# Nanobody substitutions at the interface with a BrnT family toxin

The target is a BrnT family toxin from an unclassified Mesorhizobium.

Target sequence: MAWILRSHHSFDFANAAIRLDDSEDFGEDRLVAIGLIGTGVHVMVYVERRYAIRVISLRKATRQEITDYVENL

Starting nanobody, numbered sequentially rather than by an antibody scheme: QVQLQESGGGLVQAGGSLRLSCTASGRTSSINSMGWFRQAPGKEREFVATVDWKRGTTDYADSVKGRFTISRDNAKNTVYLQMNSLKPEDTAVYYCAAGVVSAGASEVPFNYWGQGTQVTVSS

Folding the sequences together gives this model.
């Protein structure tokens, strides 16, 4: 039961659209990934580190973002 | 539910080369990054190299830059570590690791690990 619940909540990087967000607010490059968690399209803003990924935000995509995601793959 | 299997470790003389492999299986679509860590007896596990699975961006520990190269083969769900100009201080168990992001996480460490492969560099 627990493994099914965790599997349902994993972000699908293989099918995500990823872009660099190079805003100057922290001197570190942020990444924006649009992809699936389960059946829902989500937008994740994150930073890659040597030992971890720091998730800055994770939210459901807006309708426009879903449309853009579907039309580009 | 990712499984990692290392191979390629062994005994080599200083100055020699080895190539390690790590193959991922299971829910590999969720992998953000893969990497290599190592642990010598009596020491803390340390970072060696990492590669972002989708973007291909790499990072290396200072102690291995110029000697080690991480690469990936996405079709085989495999990451490699080419180790050249090996030194006795490279002797360690080398661990493959993968990072997967779950909903609700604010920081996601490497959360899947292989069982490790021994690399021994004799002088």
């Amino acid at each position: 039961m627990a493994w099914i619940l965790r599997s349902h909540h994993s972000f699908d990087f293989a099918n995500a659209a990823i872009r660099l967000d190079d805003s100057e607010d922290f001197g570190e490059d942020r990444l924006v990934a649009i992809g699936l968690i389960g059946t829902g399209v989500h937008v994740m803003v994150y930073v890659e580190r040597r030992y971890a990924i720091r998730v800055i935000s994770l939210r459901k995509a807006t309708r426009q973002e879903i449309t853009d995601y579907v039309e580009n793959l | 539910q990712v499984q990692l299997q290392e191979s390629g470790g062994g005994l080599v003389q200083a100055g020699g080369s080895l190539r390690l492999s790590c193959t991922a299986s299971g829910r590999t679509s969720s992998i953000n990054s893969m990497g290599w860590f190592r642990q010598a007896p009596g020491k803390e596990r340390e970072f060696v190299a990492t590669v972002d699975w989708k973007r291909g961006t790499t990072d290396y520990a200072d102690s291995v830059k110029g000697r080690f190269t991480i690469s990936r083969d996405n079709a085989k769900n495999t990451v490699y570590l080419q180790m050249n100009s090996l030194k006795p201080e490279d002797t360690a168990v080398y661990y493959c690791a993968a990072g997967v992001v779950s909903a609700g996480a604010s920081e996601v460490p490497f959360n899947y690990w292989g069982q490790g492969t021994q690399v021994t560099v004799s002088s």

All structures and binding changes here are computed predictions, not measurements.

## CDR3, CDR1 and the target's strands

The first candidate is G104N, and predicted affinity for the target is reduced. Gly104, in the binder's CDR3, only grazes target Leu58, and with asparagine there the complex cannot be placed reliably. The loop may need glycine's small size or backbone freedom, though there are no new contacts to check that against. Gly104 stays.

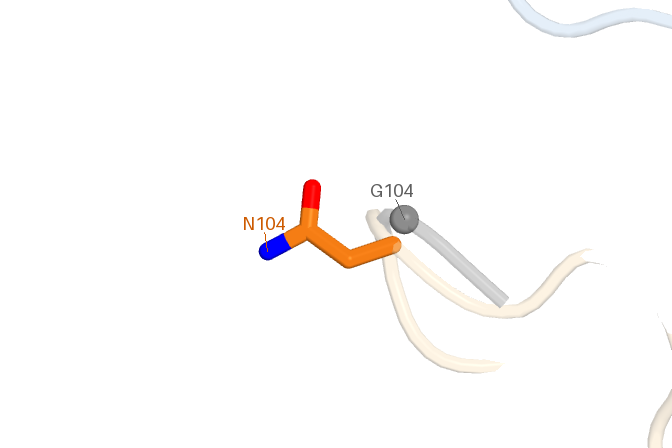
G104N, with no target residue near enough to draw; close-ups show the old side chain in gray, the new one in orange and any target residues in blue. Only one of the repeated predictions is pictured each time, with dashes for its possible hydrogen bonds; some don't hold up in repeat predictions, and the text doesn't count them.

For S33R, the call is a large improvement in predicted binding over the running best. Ser33 in CDR1 has no consistent partner, whereas Arg33 hydrogen bonds to the backbone of target Arg49 and Ala52. Arginine's length and multiple donors probably let it reach carbonyls that serine cannot. Binder Asp52 also stops packing against target Glu48, a neighbour of like charge. S33R is carried forward.

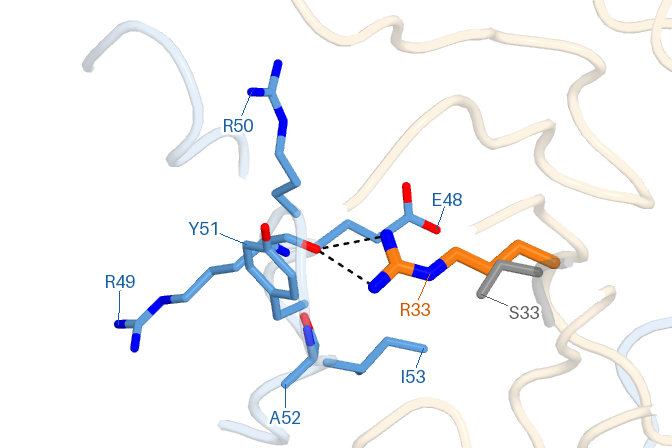
S33R beside the target stretch from Glu48 to Ile53.

If S106I is engineered into this binder, the target is predicted to find it a tighter partner. Both serine and isoleucine at this CDR3 position make a main-chain hydrogen bond with the backbone of target Val55, so the contacts do not explain the gain. One possibility is that β-branched isoleucine favors the extended shape needed to pair with a strand. S106I joins the running best.

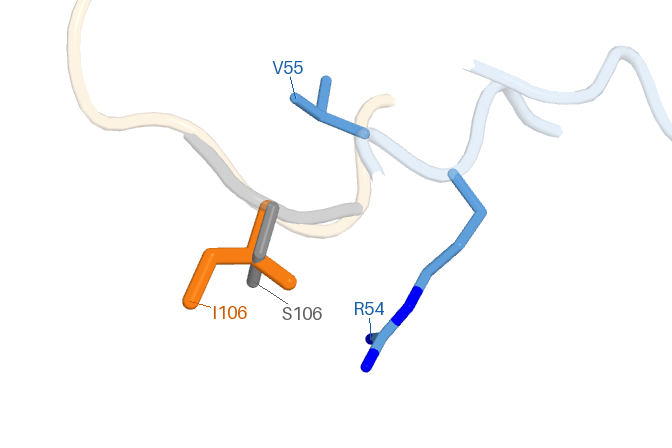
S106I with target Arg54 and Val55.

## The target's Phe13 loop and the middle of CDR3

N32A+K54F is a probable impairment of binding, and a large one. In CDR1, Ala32 rests against target Phe13 as Asn32 does. In CDR2, Lys54 hydrogen bonds to the backbone of target Ala14 and Ala16 and lies against Ile18. Phe54 touches target Phe13, Ala14 and Ile18, but its ring cannot donate those bonds.

Elsewhere, binder Arg55 loses target Ile18, binder Ser30 gains a bond to the backbone of target Phe11, and binder Arg33 settles against target Ala52. Losing the lysine's bonds is a plausible cost, but this pair alone cannot assign the blame. The candidate is dropped.

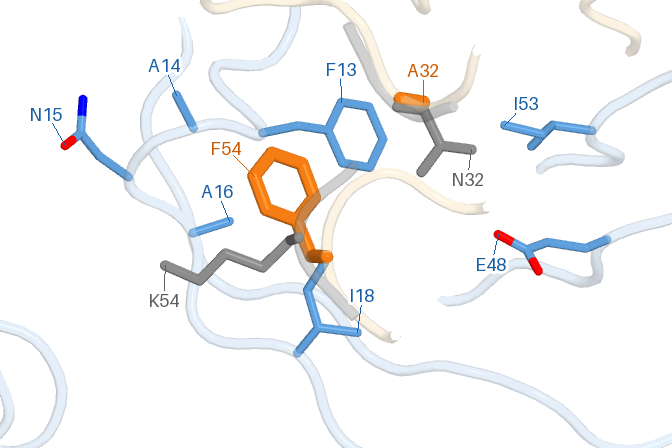
N32A+K54F with target residues including Phe13, Ala14, Ala16 and Ile18.

With A103D in place, the target is predicted to be engaged far worse than by the running best. Ala103 in CDR3 pairs its backbone with that of target His9 and nestles against His9 and Ile37. The aspartate variant yields no dependable bound arrangement. A carboxylate is costly to strip of water, which may make it a poor fit beside target Ile37. Ala103 is retained.

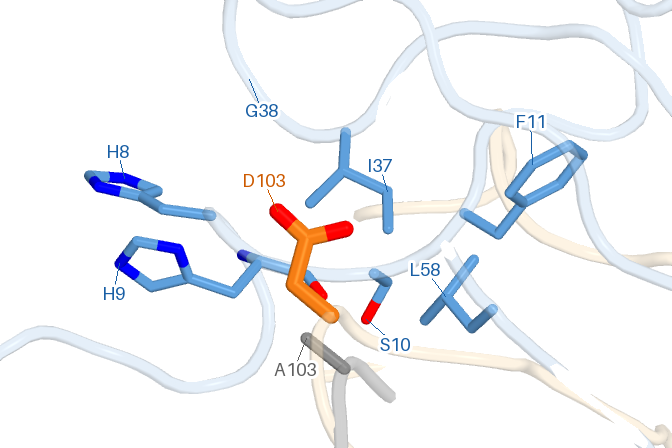
A103D laid onto the earlier design's pose, with target residues including His9, Ile37 and Leu58.

For the A105K variant, predicted affinity relative to the running best falls. Alanine and lysine both just brush target Val55 from CDR3, so the contacts offer no clear cause. The added charge finds no partner, and the substitution is not kept.

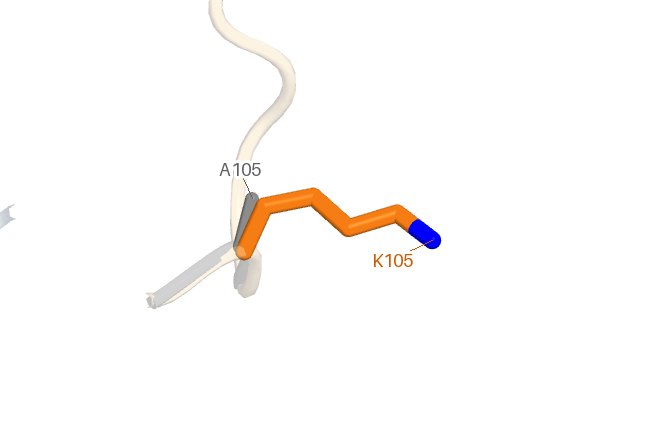
A105K, with no target residue close enough to be drawn.

Predicted affinity after N32A alone is improved. Binder residue 32 contacts target Phe13 before and after, and a methyl group may suit that aromatic surface better than a polar amide does. Since the background is the same as for N32A+K54F, this points to K54F as the damaging half of that pair. The running best now carries N32A+S33R+S106I.

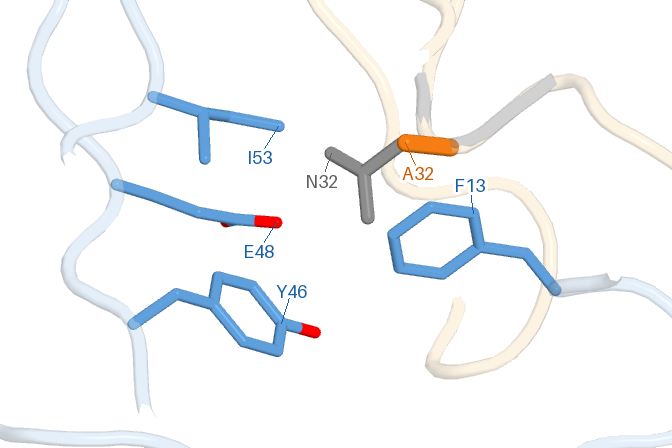
N32A with target Phe13, Tyr46, Glu48 and Ile53.

## Where CDR3 pairs with the target's backbone

For V101I, the computed call is binding much weaker than that of the running best. Val101 shares a backbone hydrogen bond with target Phe11 and sits against target Phe13 and Ile53. Ile101 keeps all of this and reaches target Met44, while binder Arg33 picks up contact with target Ile53.

No lost contact accounts for the drop. Valine may already fill the space, so that even one more carbon strains the fit, and a longer list of neighbours need not mean a better interface. Val101 stays.

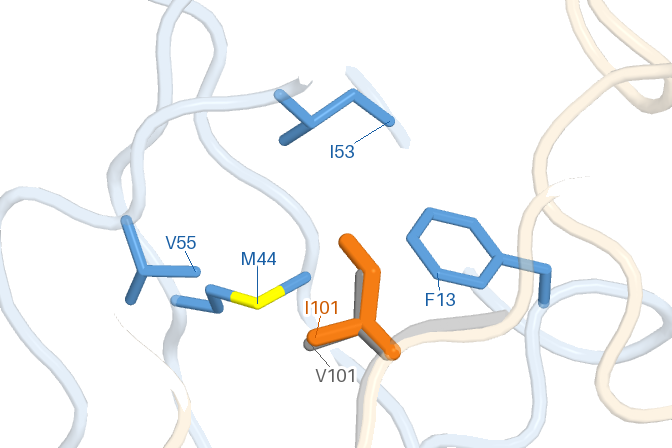
V101I among target Phe13, Met44, Ile53 and Val55.

If I106W is built in, the target is expected to find the binder a looser partner. The backbone bond with target Val55 survives, and the indole adds packing against target Val55 and Ser57. Isoleucine thus outperforms both a smaller and a larger residue, which fits the idea that backbone preference matters more here than surface covered. Ile106 is kept.

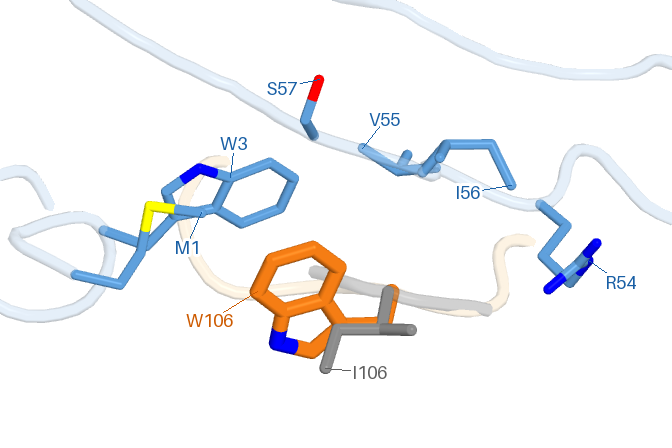
I106W with target Met1, Trp3 and Arg54 through Ser57.

S102L comes out as a probable impairment in the predictions. Binder Ser102 only skims target His9 and Ser10. Leu102 leans on target Ser10, and binder Ser30 gains a hydrogen bond to that same residue. A greasy side chain may be poorly matched to this polar patch, although the contacts show no obvious penalty. The running best is unchanged.

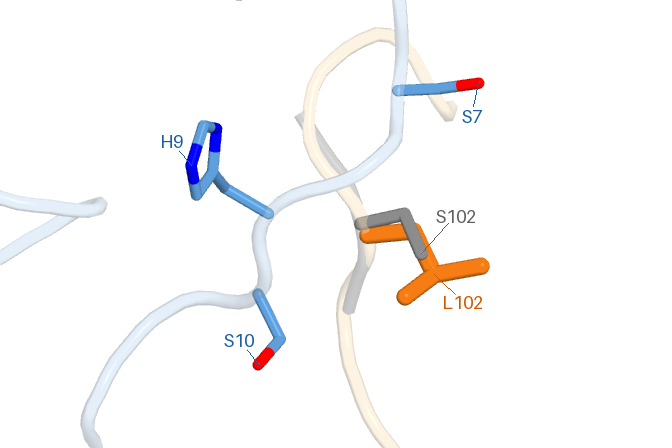
S102L near target Ser7, His9 and Ser10.

With A103Y+V108S in place, modelled engagement of the target is far worse than with the running best. Both positions keep their backbone bonds, 103 with target His9 and 108 with target Ile53. Tyr103 also preserves the contact with target Ile37 and extends to Leu58. The ring could crowd a site suited to alanine, or serine could support strand pairing less well than valine. Neither substitution is tested alone, and neither is carried forward.

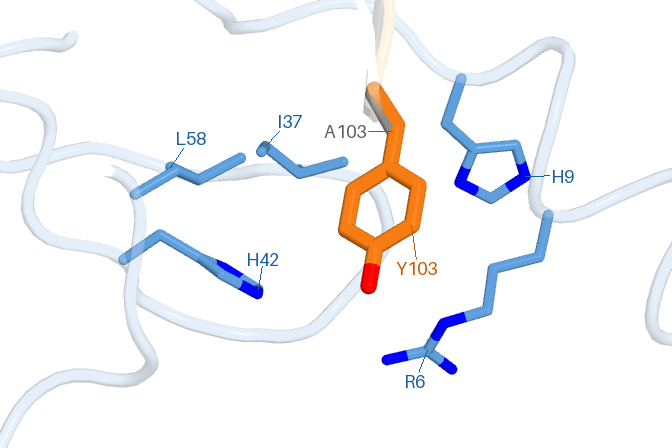
A103Y with target Arg6, His9, Ile37, His42 and Leu58.

## CDR1 and CDR2

For the R33V variant, predicted affinity falls steeply relative to the running best. Valine's side chain cannot replace the bonds from binder Arg33 to the backbone of target Arg49 and Ala52, and no trustworthy complex emerges. Together with the serine comparison, this suggests that the position needs reach and hydrogen bond donors. Arg33 stays.

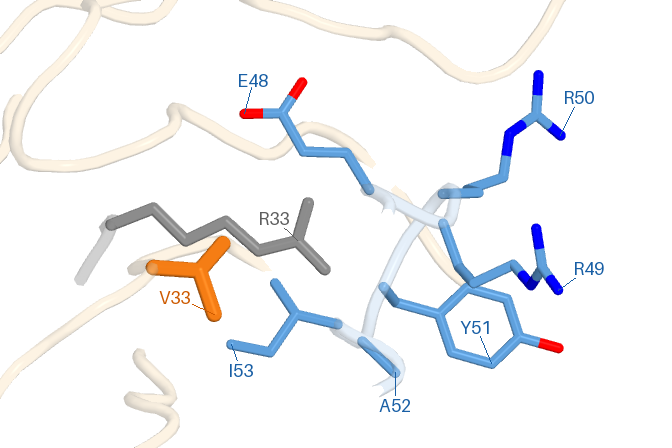
R33V beside target Glu48 through Ile53.

After S29N+W53S, predicted affinity for the target is improved. Asn29 in CDR1 makes the same main-chain bonds with target Phe13 and Ala14 as Ser29. In CDR2, Trp53 has no stable target contact, and Ser53 only just reaches target Phe13. Removing an idle bulky ring might help, as might asparagine's backbone preferences, but the contacts do not settle it and neither substitution can take the credit alone. Both enter the running best.

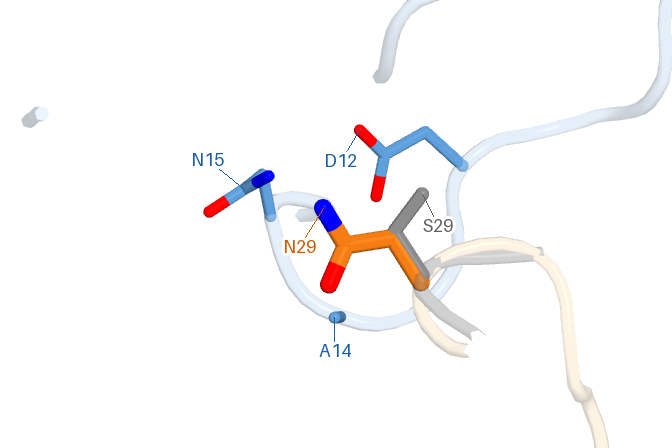
S29N with target Asp12, Ala14 and Asn15.

## The flanks of CDR3

For S102D, the call is predicted binding about level with the running best. Asp102 turns serine's glancing approach to target His9 and Ser10 into a hydrogen bond with Ser10. That bond may merely replace one made with water. The position seems to tolerate a small polar residue better than leucine, but with no clear gain, Ser102 remains.

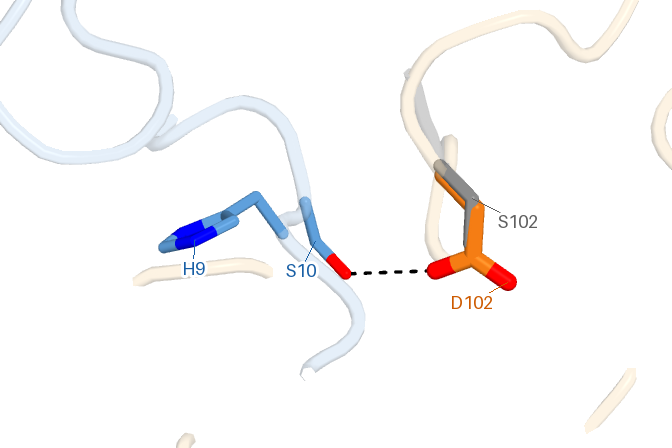
S102D with target His9 and Ser10.

If F110P is introduced, the target is predicted to find the binder a far looser partner. Proline still touches target Tyr51, as phenylalanine does, but the surroundings shift. Binder Ala103 loses its packing against target Ile37, and binder Glu107 loses its packing against target Ala52. Binder Arg33 gains a bond to the backbone of target Arg50 and contact with Ile53, while binder Lys65 comes near the like charge of target Arg50.

Proline removes an aromatic ring and restricts the backbone, so it may disturb the seating of the whole loop. Phe110 is retained.

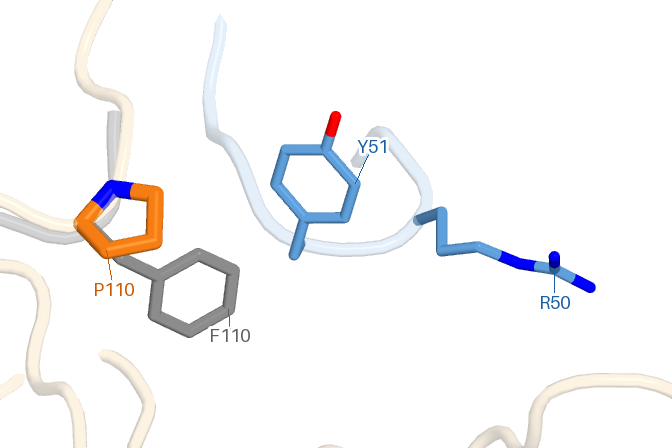
F110P with target Arg50 and Tyr51.

V101E+A103E is predicted to be a severe impairment. Glu101 bonds to target Ser10 and Phe11 and lies against Phe11, Phe13 and Met44, but it gives up valine's main-chain pairing with target Phe11 and its contact with Ile53. Glu103 loses alanine's bond to target His9 and its packing against Ile37, and only brushes target His8 through Ser10. Two carboxylates in largely nonpolar sites probably pull the loop out of register, though their shares cannot be separated. The pair is dropped.

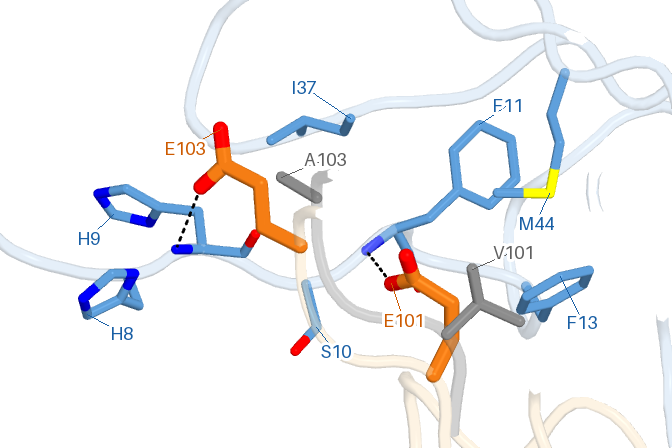
V101E+A103E with target residues including His9, Phe11, Phe13, Ile37 and Met44.

## The interface as a whole

The best design overall carries S29N+N32A+S33R+W53S+S106I. It is predicted to bind far better than the starting nanobody, and its interface is modelled with confidence.

Final sequence: QVQLQESGGGLVQAGGSLRLSCTASGRTNSIARMGWFRQAPGKEREFVATVDSKRGTTDYADSVKGRFTISRDNAKNTVYLQMNSLKPEDTAVYYCAAGVVSAGAIEVPFNYWGQGTQVTVSS

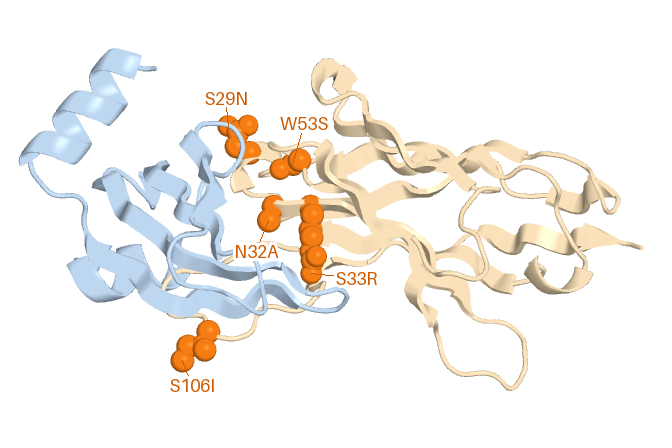
The final complex, with the target in pale blue, the binder in pale orange and the side chains that differ from the start as orange spheres.

The predictions favor a binder that satisfies this target's exposed backbone. Binder positions 101, 103, 106 and 108 pair main chain to main chain with target Phe11, His9, Val55 and Ile53, respectively, and position 29 does so with target Phe13 and Ala14. Long donor side chains appear to do the rest of that job: binder Arg33 reaches the backbone of target Arg49 and Ala52, and binder Lys54 that of target Ala14 and Ala16.

Around those bonds, the favored side chains are modest in size. Binder Ala32 and Val101 meet target Phe13, binder Ala103 meets target Ile37, and CDR3 continues through Gly104, Ala105 and β-branched Ile106. Binder position 102 accepts serine or aspartate. Target Tyr51 is held by binder Phe110 and the framework's Phe37 and Phe47. Salt bridges join binder Asp59 to target Arg50 and binder Glu107 to target Arg54, though these and the framework phenylalanines are untested.

The predictions argue against extra bulk or charge across binder positions 101 and 103 to 105, and against leucine at 102, tryptophan at 106, proline at 110, or a nonpolar replacement for Arg33 or Lys54.